# Shaping an antibody against an MpsC domain protein

The target is a bacterial Na+-translocating membrane potential-generating system MpsC domain-containing protein.

Target sequence: MSIIPDFLLKRIYRKGSLRETAEGIAFDLKNILGPGIITGINFIIINDVVYQSPVIKIISSDFATIAEQINNENPLLVKLNQEITCLLDGAKGLQDGINKIIVELISRDVGKVQVTLTDTI

Starting antibody Fv, with heavy and light chains each numbered sequentially: VH: QVQLQQSGPRLVRPSQTLSLTCAISGDSITNTDYSWSWIRQSPSRGLEWLGRTMYESRFYNDYAVSVKSRITVNPDTSRNQFTLQLNSVTPEDTALYYCARLPLLPTPNLADYWGQGTLVTVSS VL: QSALTQPASVSGSPGQSITISCTGTSSDDIEYGLVTWYQQHPDKAPKVLLYYDNNRPSGVSSRFSGSKSGNTASLTISGLQAEDQADYHCSSNRFLSNPVFGGGTKLTVL

Every structure and binding outcome here comes from computation, and none has been measured.

## Light CDR3 and the loop around target Pro35

Problem 1: Would light F95N make the binder better?

Solution: Probably not; it looks worse than the starting design, our first reference. Light Phe95 rests against target Leu9, Leu33 and Gly36, and its backbone hydrogen-bonds to that of target Pro35. The small, polar asparagine only grazes the target, and losing both packing and bond probably explains the drop.

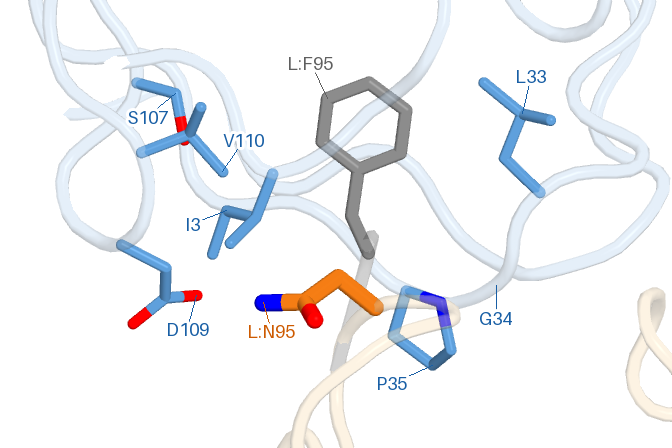
Light F95N, old side chain gray and new orange, with target residues including Leu33, Pro35, Asp109 and Val110 in blue. These views use one predicted model apiece and draw its polar contacts as dashes; some don't hold up in repeat predictions, and the text doesn't count them.

Problem 2: The light F95S variant and the reference bind about equally. True or false?

Solution: True, as predicted. Serine gives up target Leu9 and Gly36 but touches Leu33 and Gly34, keeps the backbone bond and adds another to the Pro35 backbone. That may offset the missing ring. The reference stays.

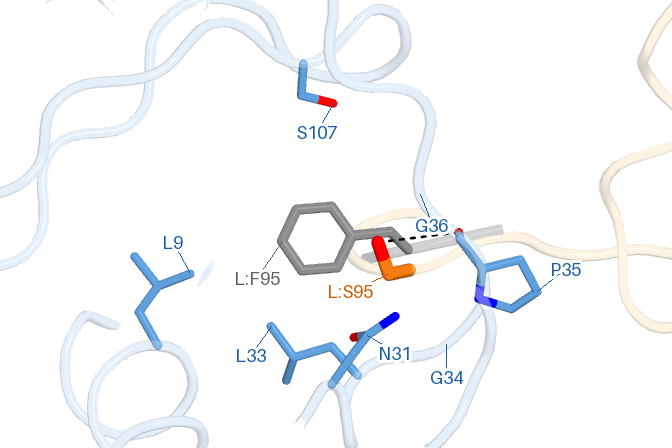
Light F95S beside target Leu33, Gly34 and Pro35.

Problem 3: Would you expect light F95R to destabilise the complex?

Solution: Yes, it is likely destabilised. The long, charged arginine touches only target Val110 and, like asparagine, loses the backbone bond. Light Arg94 and Leu96 also let go of target Ile37 and Ile4, respectively.

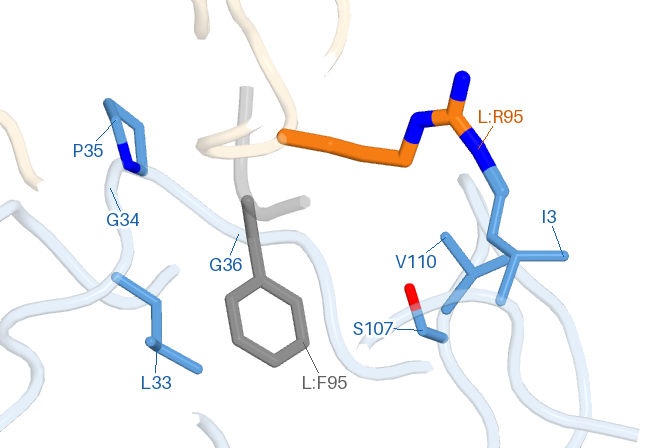
Light F95R with target Leu33, Pro35 and Val110.

Problem 4: Is binding worse or better with light F95M?

Solution: Better, by prediction. Methionine leaves target Leu9 but keeps the backbone bond and lies along Leu33, Gly34, Pro35 and Gly36, while light Arg94 gains contact with target Pro35. A flexible, nonpolar chain may follow this loop more closely than a rigid ring. This becomes the reference.

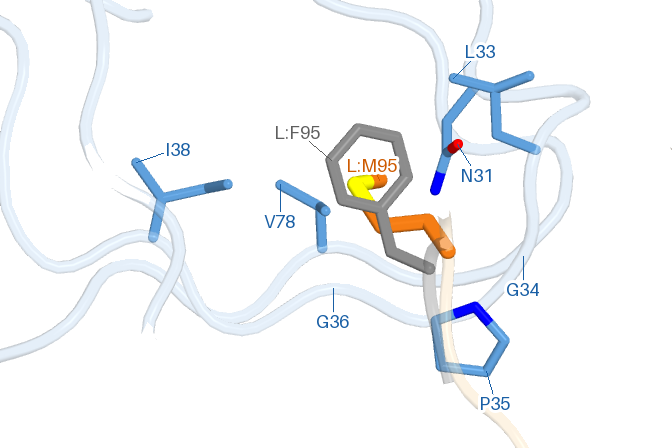
Light F95M alongside target Leu33 through Gly36.

Problem 5: Does light R94V sacrifice binding strength?

Solution: Yes, predicted strength falls. Light Arg94 leans on target Pro35 and Ile37 and forms a salt bridge with Asp109. Valine touches only Asp109 and cannot pair with its charge, so both reach and charge may matter.

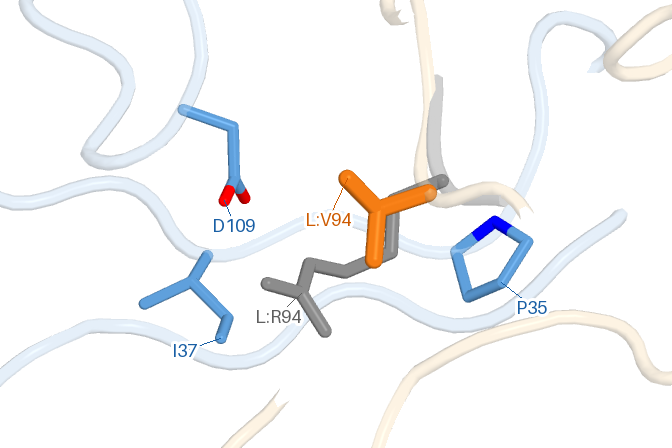
Light R94V with target Pro35, Ile37 and Asp109.

## Heavy CDR3 near the target helix

Problem 6: Would heavy L105V improve the binder?

Solution: Probably, yes. Heavy Leu105 sits against target Leu8 and Leu33, which the shorter valine merely brushes, so local contacts do not explain the gain. Elsewhere, heavy Asp62 gains a hydrogen bond to target Ser2 and heavy Lys68 meets target Met1, perhaps because the partners settle differently. The substitution joins light F95M in the reference.

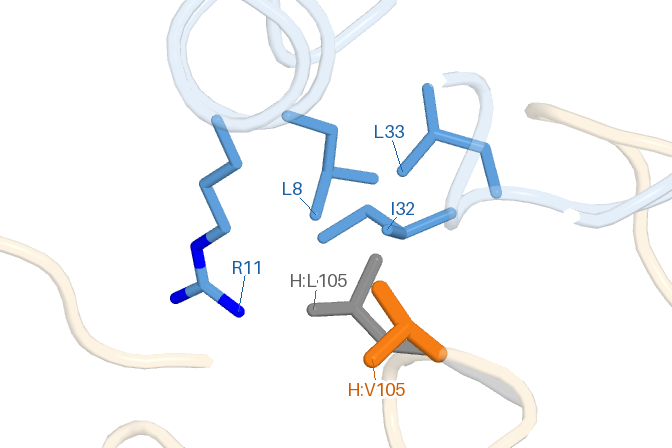
Heavy L105V with target Leu8, Arg11, Ile32 and Leu33.

## Light CDR1 and CDR3 across the target's loops and strands

Problem 7: Light G33I leaves binding about the same. True or false?

Solution: False; predicted binding is worse. Glycine and isoleucine both only skim target Pro35, so the extra bulk buys little. The heavy chain's new contacts with target Met1 and Ser2 disappear, and light Asp28 leaves target Ile37.

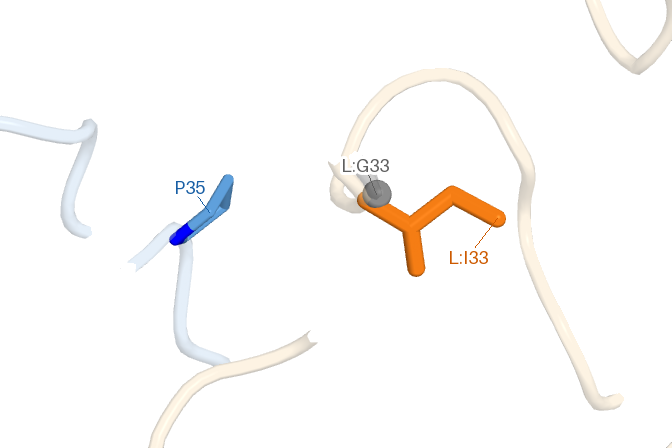
Light G33I near target Pro35.

Problem 8: Would you expect light D28Y to destabilise the complex?

Solution: No, it is likely stabilised. Light Asp28 touches target Ile37 and forms a salt bridge with Arg108; tyrosine spans the nonpolar Ile37 and Leu77. Target Arg108 now pairs with light Asp29 and hydrogen-bonds to the light Ser27 backbone, so the loop seems to gain packing while still satisfying that charge. The reference takes on D28Y.

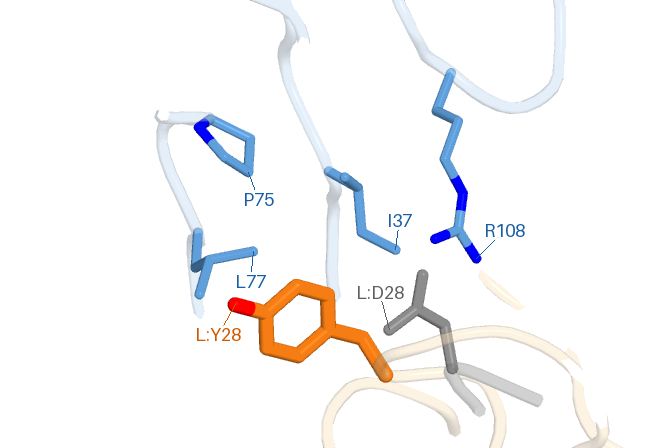
Light D28Y with target Ile37, Pro75, Leu77 and Arg108.

Problem 9: Is binding worse or better with light M95Y?

Solution: Far worse, in the model. Tyrosine keeps the backbone bond and reaches target Leu9, but loses methionine's packing against Pro35, while light Leu96 leaves target Val110. The rigid, polar-tipped ring may fit poorly, though these modest changes hardly explain so large a drop.

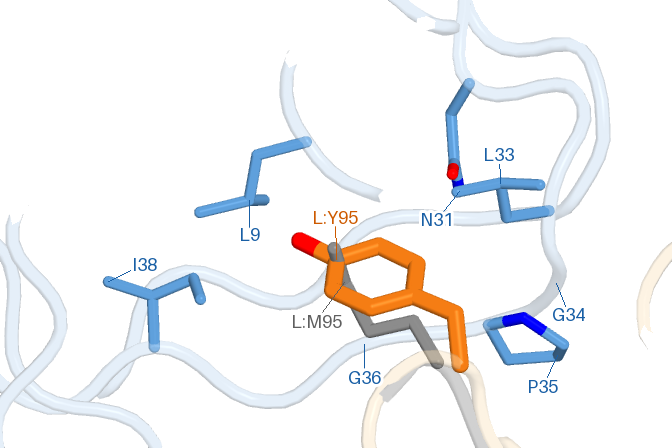
Light M95Y with target Leu9 and Leu33 through Gly36.

Problem 10: Does light G33I sacrifice binding strength with light Tyr28 in place?

Solution: Yes, the predicted loss is large. Like glycine, isoleucine scarcely meets target Pro35. However, light Tyr28 loses target Ile37 and Leu77, and light Ser27 loses its bond to target Arg108. Glycine may allow a loop shape that positions these neighbours.

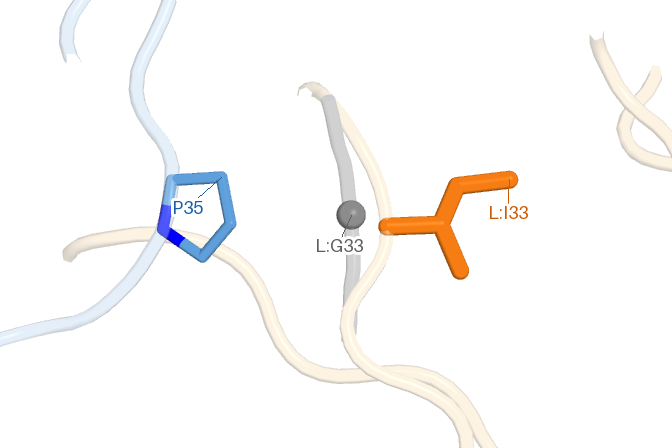
Light G33I beside target Pro35.

Problem 11: Would light Y32N make the binder better?

Solution: Probably not; it looks unchanged. Light Tyr32 covers target Pro35, Leu77 and Val78. Asparagine keeps Leu77 and hydrogen-bonds to target Lys79 and the backbones of Gly36 and Val78, apparently an even trade of packing for polar contacts. The reference keeps tyrosine.

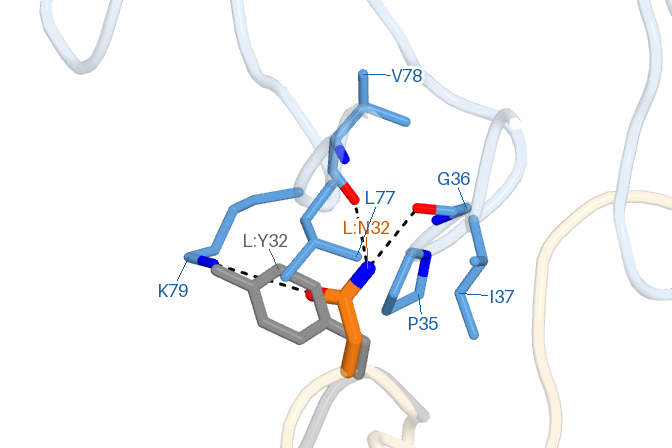
Light Y32N with target Gly36, Leu77, Val78 and Lys79.

Problem 12: The light L34M variant binds about as well as the reference. True or false?

Solution: False; it is predicted to bind worse. Light Leu34 bridges target Pro35 and Leu80, whereas methionine touches Gly34 and Pro35. Light Ser27 and Asp29 also lose their bonds to target Arg108. Both side chains are nonpolar, so leucine's branched shape may be what counts.

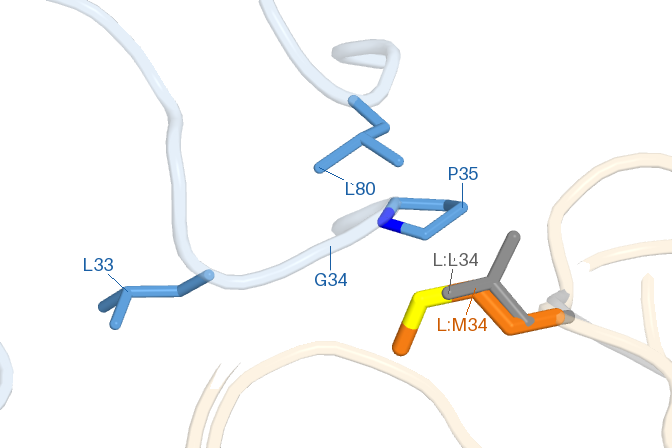
Light L34M with target Gly34, Pro35 and Leu80.

Problem 13: Would you expect light Y28F to make the complex less stable?

Solution: Yes, stability likely falls. Phenylalanine lacks only tyrosine's hydroxyl, yet leaves target Ile37 and Leu77 and finds no lasting contact. The bonds from light Ser27 and Asp29 to target Arg108 go too. The hydroxyl may help position the ring, although the contacts do not show how.

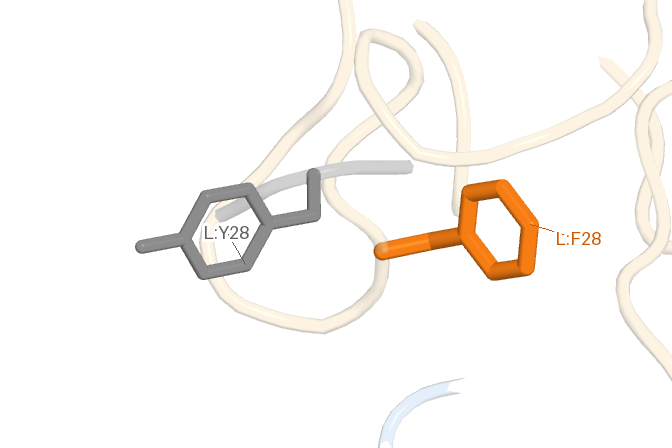
Light Y28F, with the old binder laid onto the new pose and no target residue close enough to draw.

Problem 14: Is binding worse or better with light Y32Q?

Solution: Neither; predicted binding is about the same. Glutamine keeps tyrosine's contacts with target Pro35 and Leu77, adds Ile37, and hydrogen-bonds to the Gly36 and Val78 backbones. Losing the light Ser27 and Asp29 bonds to target Arg108 may cancel any gain. The reference stands.

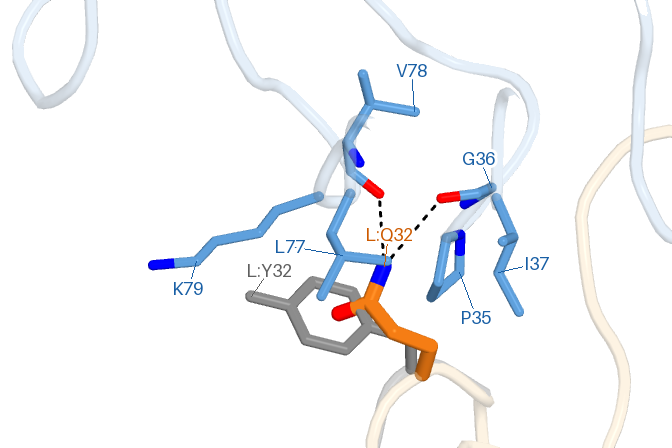
Light Y32Q with target Pro35, Gly36, Ile37, Leu77 and Val78.

Problem 15: Does light Y28I cost binding strength?

Solution: Yes, computed strength drops. Isoleucine holds target Ile37 but misses Leu77, suggesting that it is too short to replace tyrosine. Once again, light Ser27 and Asp29 release target Arg108.

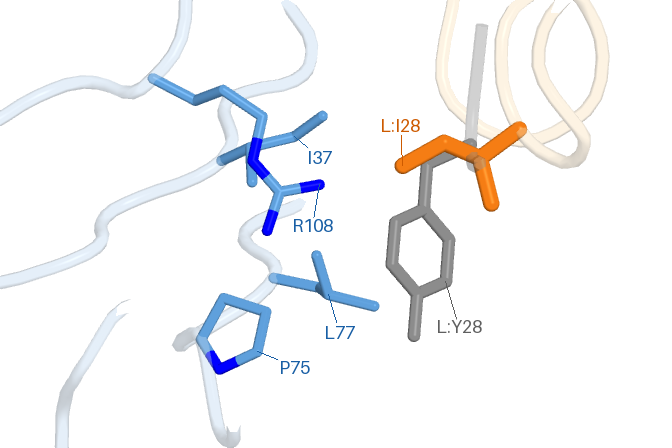
Light Y28I with target Ile37, Leu77 and Arg108.

Problem 16: Would light G33K improve the binder?

Solution: Probably not; it looks far worse. Where glycine only brushes target Pro35, lysine forms a salt bridge with Asp109. But the binder shifts, with heavy Tyr60 losing target Pro5 and light Tyr28 losing target Ile37. One new charge pair apparently cannot repay that wider disruption.

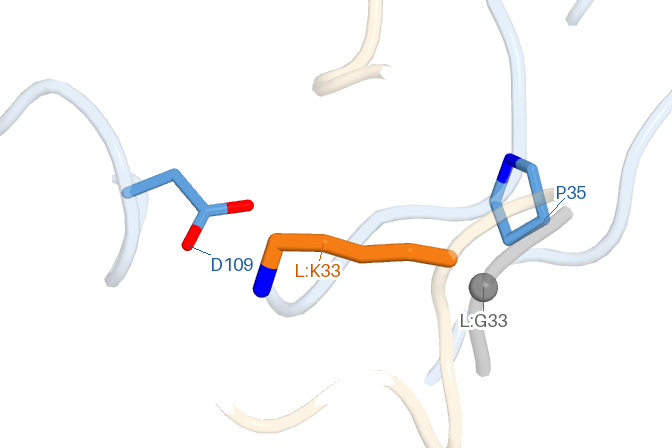
Light G33K with target Pro35 and Asp109.

Problem 17: The light M95T variant and the reference bind about equally. True or false?

Solution: False; modelled binding is far worse. Threonine keeps the backbone bond and adds hydrogen bonds to the backbones of target Gly34 and Pro35, but methionine's broad packing shrinks to Leu33 alone. Heavy Leu104 also leaves target Phe7, and target Arg108 loses its light-chain bonds. The added polar contacts seem unable to compensate.

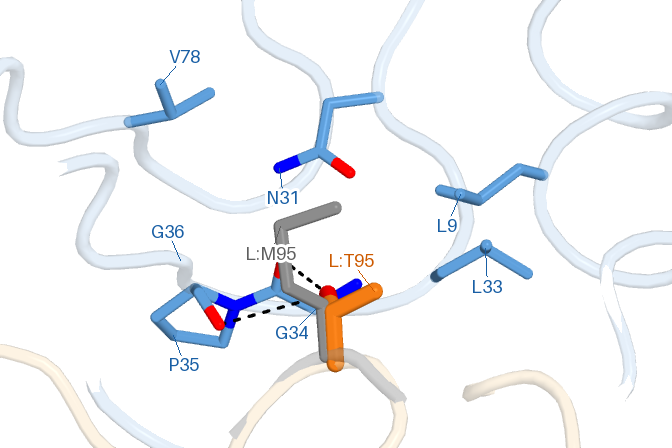
Light M95T with target Leu33, Gly34 and Pro35.

## The whole interface

The best design in the series combines light F95M, heavy L105V and light D28Y. It is predicted to bind far better than the start, with a confidently modelled interface.

Final sequence: VH: QVQLQQSGPRLVRPSQTLSLTCAISGDSITNTDYSWSWIRQSPSRGLEWLGRTMYESRFYNDYAVSVKSRITVNPDTSRNQFTLQLNSVTPEDTALYYCARLPLVPTPNLADYWGQGTLVTVSS VL: QSALTQPASVSGSPGQSITISCTGTSSYDIEYGLVTWYQQHPDKAPKVLLYYDNNRPSGVSSRFSGSKSGNTASLTISGLQAEDQADYHCSSNRMLSNPVFGGGTKLTVL

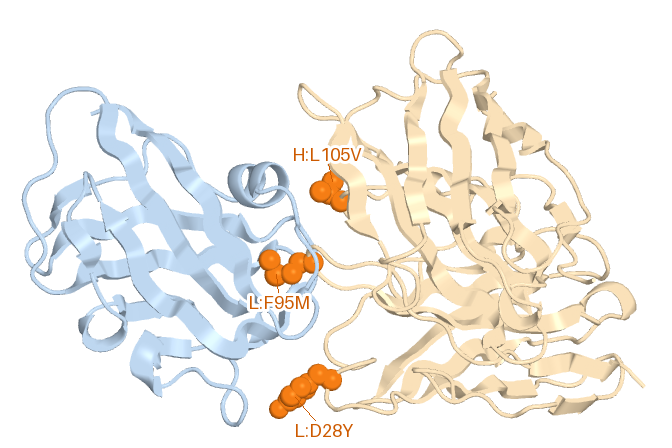
The final complex, target pale blue and binder pale orange, with side chains that differ from the start as orange spheres.

The predictions favor a light chain that follows the target closely from Leu33 to Ile37. Light position 95 does best with flexible, nonpolar methionine; its backbone bond to target Pro35 appears helpful but insufficient alone. Light Tyr28 spans target Ile37 and Leu77, and light Leu34 reaches target Leu80. Opposite charges pair light Arg94 with target Asp109 and light Asp29 with target Arg108. Light position 32 is more tolerant, accepting tyrosine or an amide that bonds to the target backbone.

In the heavy chain, the predictions prefer the smaller valine to leucine at position 105. Heavy Met54, Tyr60 and Leu104 gather around target Phe7, and heavy Glu56 pairs with target Arg11, though no trial tests them.

The predictions argue against replacing light Gly33 with a bulky residue, trading light Met95 for tyrosine or threonine, or removing light Arg94. Even conservative swaps at light 28 and 34 carry a predicted cost, so judge each substitution by what its neighbours lose as well as by what it touches.